A leucine on a helix of the PTS EIIA type-4 domain of DagR, a transcriptional regulatory protein from Salmonella typhimurium, lay at the heart of the site covered by this nanobody.

Target sequence: DCGVILIAHGATTATSQAQYVNRVLERELFSAIDMPFEQSVHDTLETLTQMIQTRQYRRLILLVDIGSLIHFGSTISKLFQIDVLLMPNITLTSLLEVGLDLSYETSDLPQLTALLQSKNIPCQLCTPQQENGGKVL

Starting nanobody: EVQLVESGGGLVQPGGSLTLSCAASGFTFSDYIMAWYRQAPGKKRELVAGVFPSGFTTYMDSVKGRFTISRDNAKNSVYLQMNSLRAEDTAVYYCAALLPEKPRDNYWGQGTLVTVSS

Here is the predicted structure of the unmutated complex.
């Protein structure tokens, strides 16, 4: 339905943070993808793609820790033709701050985006582009 | 000039097979995710299958085991082998190219019609 996936650099960074925050929230909200040192950005995108396909998400909230991953939101949105709310620069502190907002399940990612932005929380809603691919041919 | 030219569509009976081809030019083919999408009347366009530069593939659930995507970087071409076709597979099929690190630089073909009807 709607996925909530944290991607973070480090062998167990995303997994540990997701487990901690899920316990604090008393919900299995966050799924995690770890990027250990040897794992490339491309390998990570393929892992993310497999997770989305296997779980058949129709919407995605994607939380990433640093800038090399910012484009994942738009890439996934276009590839799967789904809305992706991208939240960059995530740290454990910011996960705890937004975790309650994300635990109030909503089927309306634009509304959630507006709520988060009204709180000055960085995020971007990525939507599929028209069949023109964002360029007029 | 970028071009994606689909071919291979047509009319086929349920249980039959078709192979779709997409010939690409005008960009560095090996850097792009190549994908097939389809759109049936009154429905949203949906990803059918994709193949990454590494060779990693993904498929929508309803076509797994029946469809196979492949790419030939030497020929700048991507293919979709469609077996065990069903009526719900009827749609216009589109070839697309998506650059993972610059997703707004993607390209689409004009589409080829596949009709599965007895």
């Amino acid at each position: 339905d709607c996925g909530v996936i944290l991607i973070a650099h480090g062998a167990t960074t995303a997994t540990s943070q997701a487990q901690y925050v899920n316990r604090v929230l008393e919900r299995e909200l966050f799924s995690a993808i770890d990027m250990p040192f040897e794992q490339s950005v491309h390998d990570t995108l393929e892992t993310l793609t497999q997770m989305i396909q296997t779980r058949q998400y129709r919407r995605l909230i994607l939380l990433v820790d640093i800038g090399s991953l910012i484009h994942f939101g738009s890439t996934i949105s276009k590839l799967f033709q789904i809305d992706v709310l991208l939240m960059p620069n995530i740290t454990l502190t910011s996960l705890l701050e937004v975790g309650l907002d994300l635990s109030y399940e909503t089927s309306d990612l634009p509304q959630l985006t507006a709520l988060l932005q009204s709180k000055n929380i960085p995020c971007q809603l990525c939507t599929p582009q028209q069949e023109n691919g964002g360029k007029v041919l | 000039e970028v071009q994606l030219v689909e071919s291979g569509g047509g009319l086929v009976q349920p249980g039959g097979s078709l192979t779709l081809s997409c010939a690409a030019s005008g960009f560095t083919f090996s850097d792009y995710i190549m994908a097939w999408y389809r759109q049936a009347p009154g429905k949203k366009r949906e990803l059918v299958a994709g193949v990454f530069p590494s060779g990693f593939t993904t498929y929508m659930d309803s076509v797994k085991g029946r469809f196979t995507i492949s790419r030939d970087n030497a020929k700048n071409s991507v293919y979709l082998q469609m077996n065990s076709l069903r009526a719900e597979d009827t749609a216009v099929y589109y070839c697309a190219a998506l650059l993972p690190e610059k997703p707004r630089d993607n390209y689409w073909g004009q589409g080829t019609l596949v009709t599965v009807s007895s």

Every statement about binding came from a prediction, and the structures too were computed rather than measured. Numbering is sequential along each chain, not by an antibody scheme.

That leucine, Leu79, was surrounded by the binder's framework residues Tyr37 and Leu47, Phe52 of CDR2 and Leu98 of CDR3. Each round made swaps in the parent, the best nanobody so far.

Round 1 tried T58Q+L98S+N106H. Binder Thr58 had rested on target Thr49, Leu98 on Lys78 and Leu79, and Asn106 had grazed Lys78. The variant was predicted to bind far worse. It could not be placed reliably, so its contacts were unknown; losing a hydrophobic partner for Leu79 was one possible cause.

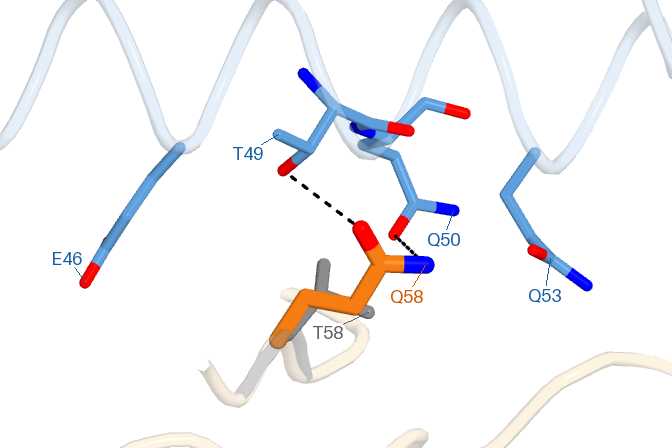
T58Q near target Glu46, Thr49, Gln50 and Gln53, with the old binder overlaid on the new pose (old side chain gray, new orange, target blue). Each close-up shows one of several predicted models, with close polar atoms joined by dashes; the discussion ignores those that don't recur across predictions.

Round 2 introduced P100Y+E101Y+P103Y into CDR3, where the old residues had only skimmed the target around His42, His71 and Thr75. It underperformed in silico. Tyr100 lay against target Val41, His42, Leu45 and Thr75 and hydrogen-bonded to His42, while Tyr103 met His71. These gains did not explain the result; perhaps the prolines had supported the loop's shape.

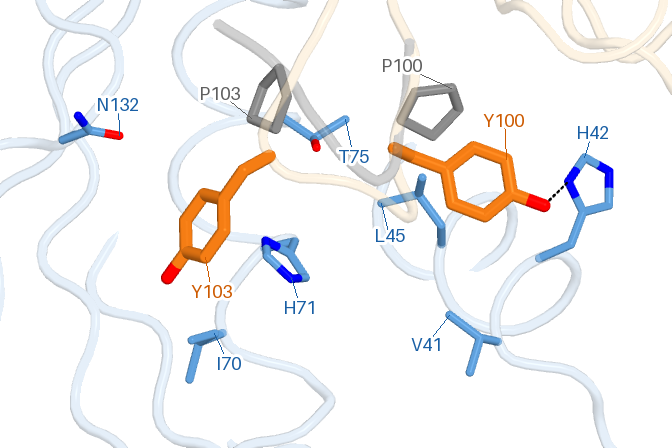
P100Y and P103Y by target Val41, His42, Leu45, His71 and Thr75.

In round 3, Y59N+N106D replaced a tyrosine whose backbone bonded to target Gln53 and the asparagine near target Lys78. Predicted binding was essentially unchanged. The pose shifted, the Gln53 bond survived, and Asp106 gained a salt bridge to Lys78 and a backbone bond to Lys135. Exposed ion pairs often barely repay the water they displace, which may have applied here.

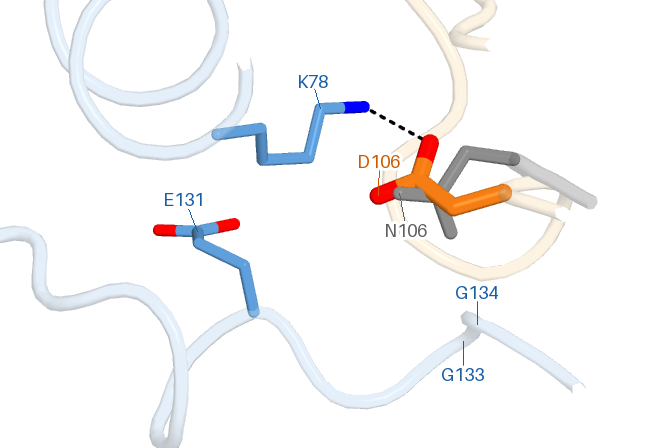
N106D beside target Lys78, Glu131, Gly133 and Gly134.

Round 4 combined L98Q+P103R+N106H, exchanging the leucine on target Lys78 and Leu79 and two residues that brushed Lys78. The swaps were expected to hurt badly, and no trustworthy pose emerged. As in round 1, a polar residue at binder position 98 was the chemical suspect, but both variants also carried N106H.

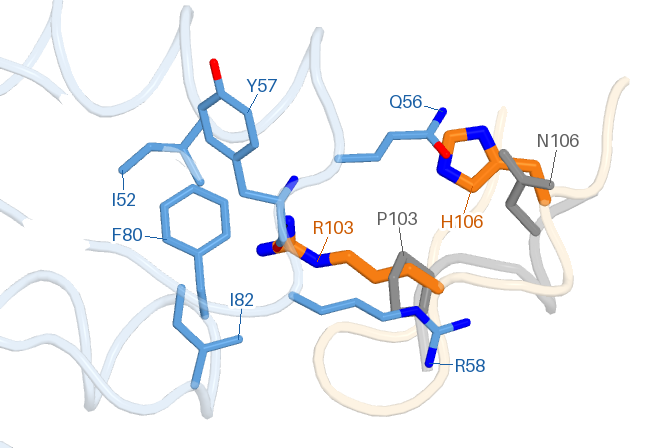
P103R and N106H, with the old binder overlaid on the new pose, near target Gln56, Tyr57, Arg58 and Phe80.

Round 5 made T58L+Y59N in CDR2, at the contacts with target Thr49 and Gln53. This design was predicted to bind better and became the parent. In a shifted pose, binder Leu58 and Met60 both reached target Phe80, and Asn59 kept the backbone bond. Covering that aromatic ring with hydrophobic side chains probably helped, although neither swap was tested alone.

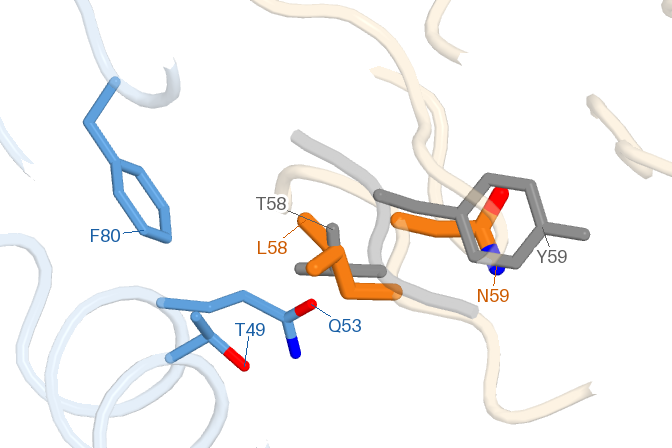
T58L and Y59N with target Thr49, Gln53 and Phe80.

Round 6 tested L98F+R104Q. Binder Leu98 had lain against target Thr75, Lys78 and Leu79, while Arg104 hardly reached Lys78. The variant matched the parent in silico and was not kept. Phe98 still covered Lys78 and Leu79, suggesting that another hydrophobic residue could serve there.

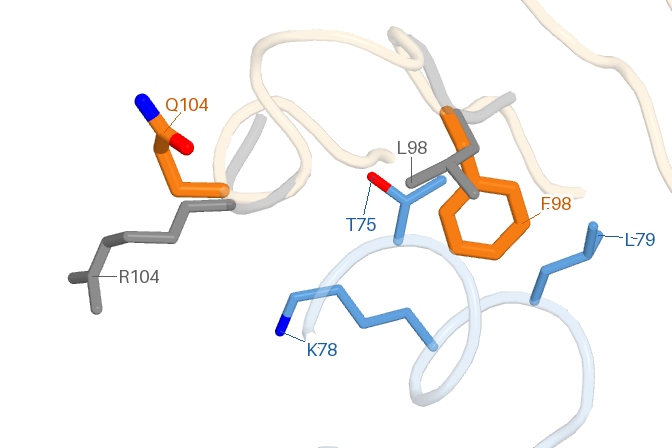
L98F and R104Q with target Thr75, Lys78 and Leu79.

Round 7, N59Y+N106S, altered the backbone partner of target Gln53 and an asparagine loosely touching target Lys78, Gln130 and Glu131. Predicted binding stayed level, and the parent stood. The pose moved and Ser106 made only glancing contacts. The Gln53 bond persisted, presumably because it needed no particular side chain.

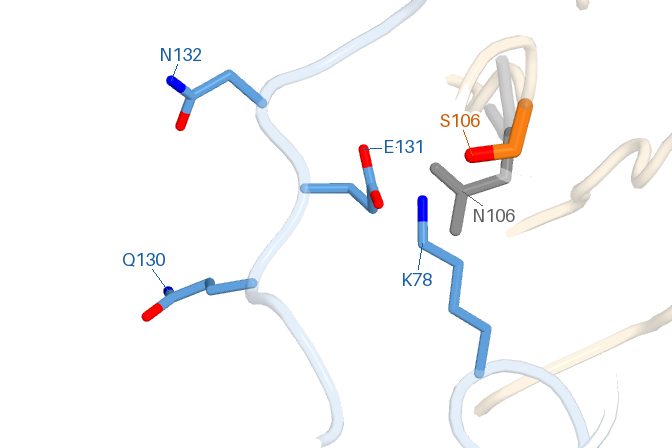
N106S near target Lys78, Gln130, Glu131 and Asn132.

Round 8 brought F56M+N59Y+R104E. Binder Phe56 had leaned on target Glu46, Asn59 had bonded to Gln53, and Arg104 had skirted Lys78. The set slightly outperformed the parent in silico and was carried forward. Met56 touched target Glu46 and Gln50, and binder Trp108 gained a backbone bond to target Leu137. Glu104 made little contact, but a negative charge plausibly suited the neighborhood of Lys78.

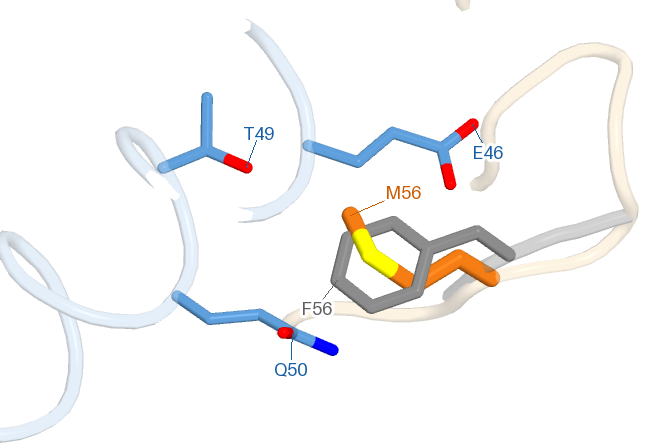
F56M against target Glu46, Thr49 and Gln50.

In round 9, M56Y+N106D replaced that methionine on target Glu46 and Gln50, and an asparagine now bonded to the backbone of target Gly134 and Lys135. The pair was expected to hurt. Tyr56 hydrogen-bonded to target Gln53 and Asp106 paired with Lys78, but binder Tyr37 lost its bonds to the backbone of Lys78 and Leu79. That central loss may have outweighed the additions.

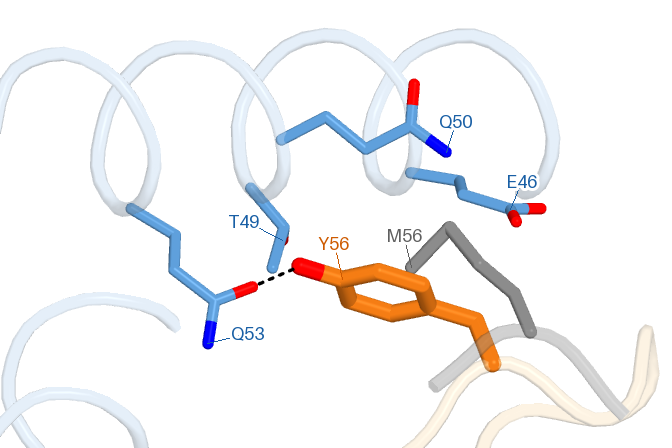
M56Y among target Glu46, Thr49, Gln50 and Gln53.

Round 10 changed the same two residues, with the same prior contacts, through M56F+N106S. It was predicted to bind slightly better and became the parent. Phe56 spanned target Glu46, Thr49 and Gln50, and Ser106 kept the backbone bond to target Lys135, which also gained a salt bridge from binder Asp105 and contact with binder Tyr107. Either the broader helix coverage or the closer fit to the target's tail could have contributed.

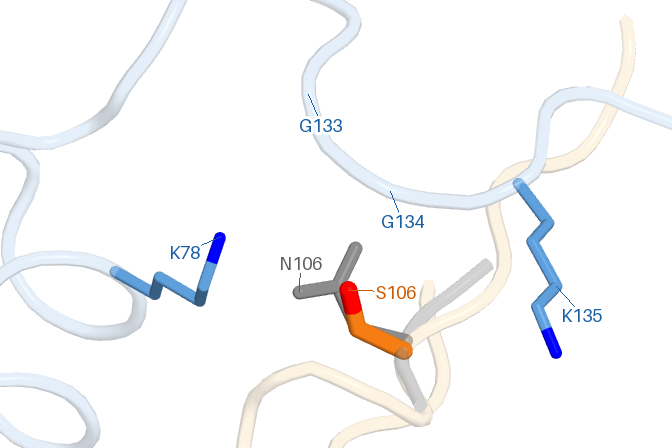
N106S beside target Lys78, Gly133, Gly134 and Lys135.

Round 11 applied S54N+L58F to a serine hydrogen-bonded to target Glu46 and the leucine on target Phe80. The variant underperformed in silico. Asn54 kept the bond, and Phe58 spread over Thr49, Leu79 and Phe80, but binder Leu47 left Leu79, and binder Val2 and Leu4 left target Leu137. The larger ring may have displaced the framework.

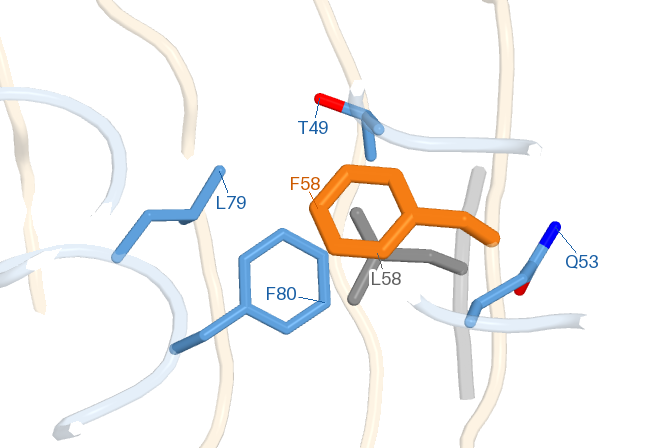
L58F with target Thr49, Gln53, Leu79 and Phe80.

Round 12 tried E101D+S106T. Binder Glu101 had grazed target His42 and His71, and Ser106 had bonded to the Lys135 backbone. The swaps were expected neither to help nor to hurt, and were dropped. Asp101 stayed peripheral. Target Lys135 lost its links to binder positions 105 and 106 but paired with binder Glu1, possibly in compensation.

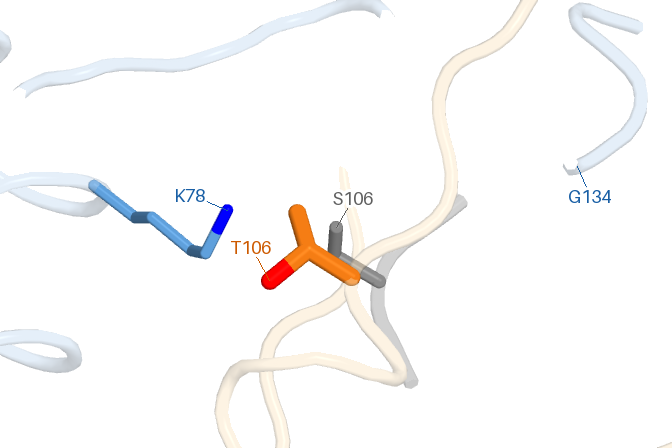
S106T near target Lys78 and Gly134.

In round 13, L58T+P100S+E101D replaced the leucine on target Phe80, a proline backbone-bonded to target Thr75, and the glutamate near the two histidines. This variant was predicted to bind slightly worse. Thr58 turned to target Thr49 and Gln53, Ser100 added bonds to His42 and His71, and Asp101 met His71. The polar gains perhaps fell just short of replacing leucine on Phe80.

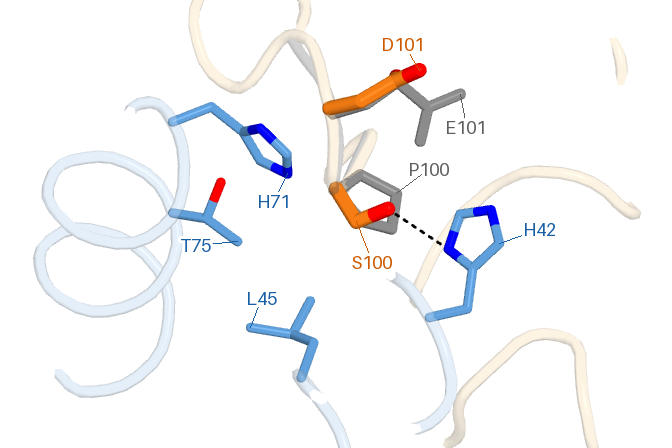
P100S and E101D by target His42, Leu45, His71 and Thr75.

Round 14 made F56L+P103Q, where binder Phe56 had covered target Glu46, Thr49 and Gln50, and Pro103 had sat on Ser74 and Thr75. In silico, it underperformed the parent. Leu56 missed Thr49 and Gln103 moved to target His71, so thinner coverage of both helices was a likely cause.

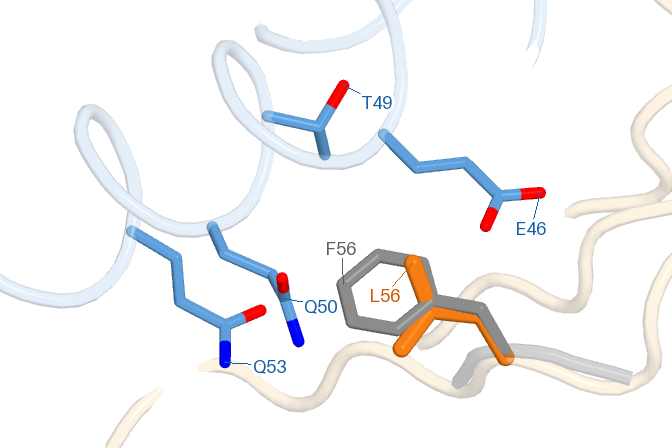
F56L against target Glu46, Thr49, Gln50 and Gln53.

Round 15 combined L58T+P100G+E104R, at residues that had respectively covered target Phe80, bonded to Thr75 and brushed Lys135. The result was predicted to bind far worse. Thr58 again traded Phe80 for Thr49 and Gln53, Gly100 kept the Thr75 bond, and the Arg104 backbone bonded to target Lys78. Compared with round 13, a floppier loop or a positive charge near the target's lysines might explain the steeper fall.

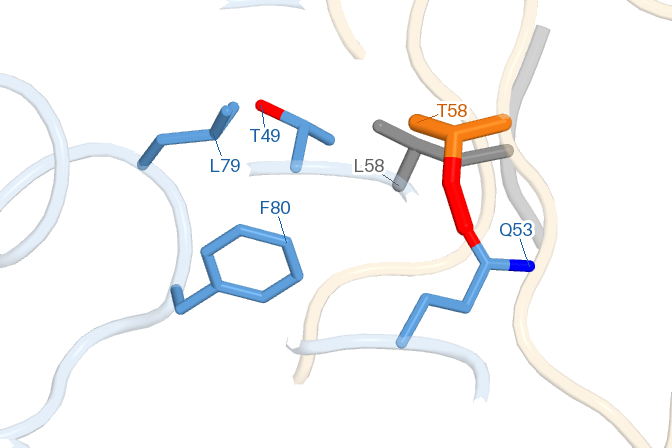
L58T with target Thr49, Gln53, Leu79 and Phe80.

The best design was that of round 10, which carried T58L+R104E+N106S relative to the start and was predicted to bind far better than it, in a confidently modelled complex.

Final nanobody: EVQLVESGGGLVQPGGSLTLSCAASGFTFSDYIMAWYRQAPGKKRELVAGVFPSGFTLYMDSVKGRFTISRDNAKNSVYLQMNSLRAEDTAVYYCAALLPEKPEDSYWGQGTLVTVSS

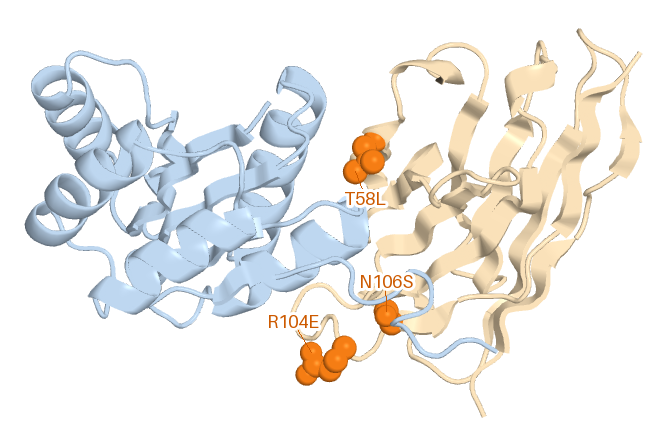
The final complex, with the target pale blue, the binder pale orange and side chains that differ from the start as orange spheres.

The predictions favored a hydrophobic cover for target Leu79 and Phe80: binder Leu47 and Phe52, leucine or phenylalanine at 98, and leucine at 58, with Tyr37 bonding to the target backbone. On the neighboring helix they favored Phe56, with methionine tolerated, flanked by hydrogen bonds from binder Ser54, the backbone of residue 59 and Asp61 to target Glu46, Gln53 and Gln56. Binder residues 105 to 108 lay along the target's tail, with a small serine suiting 106. Glutamate seemed preferable to arginine at 104, the only difference between the final design and the round 7 variant.

Although these changes were only tested in combination, the predictions argued against polar residues at binder positions 58 or 98, a bulky ring at 58, tyrosine or leucine at 56, and replacing the CDR3 prolines. Extra hydrogen bonds and salt bridges did not reliably improve predicted binding.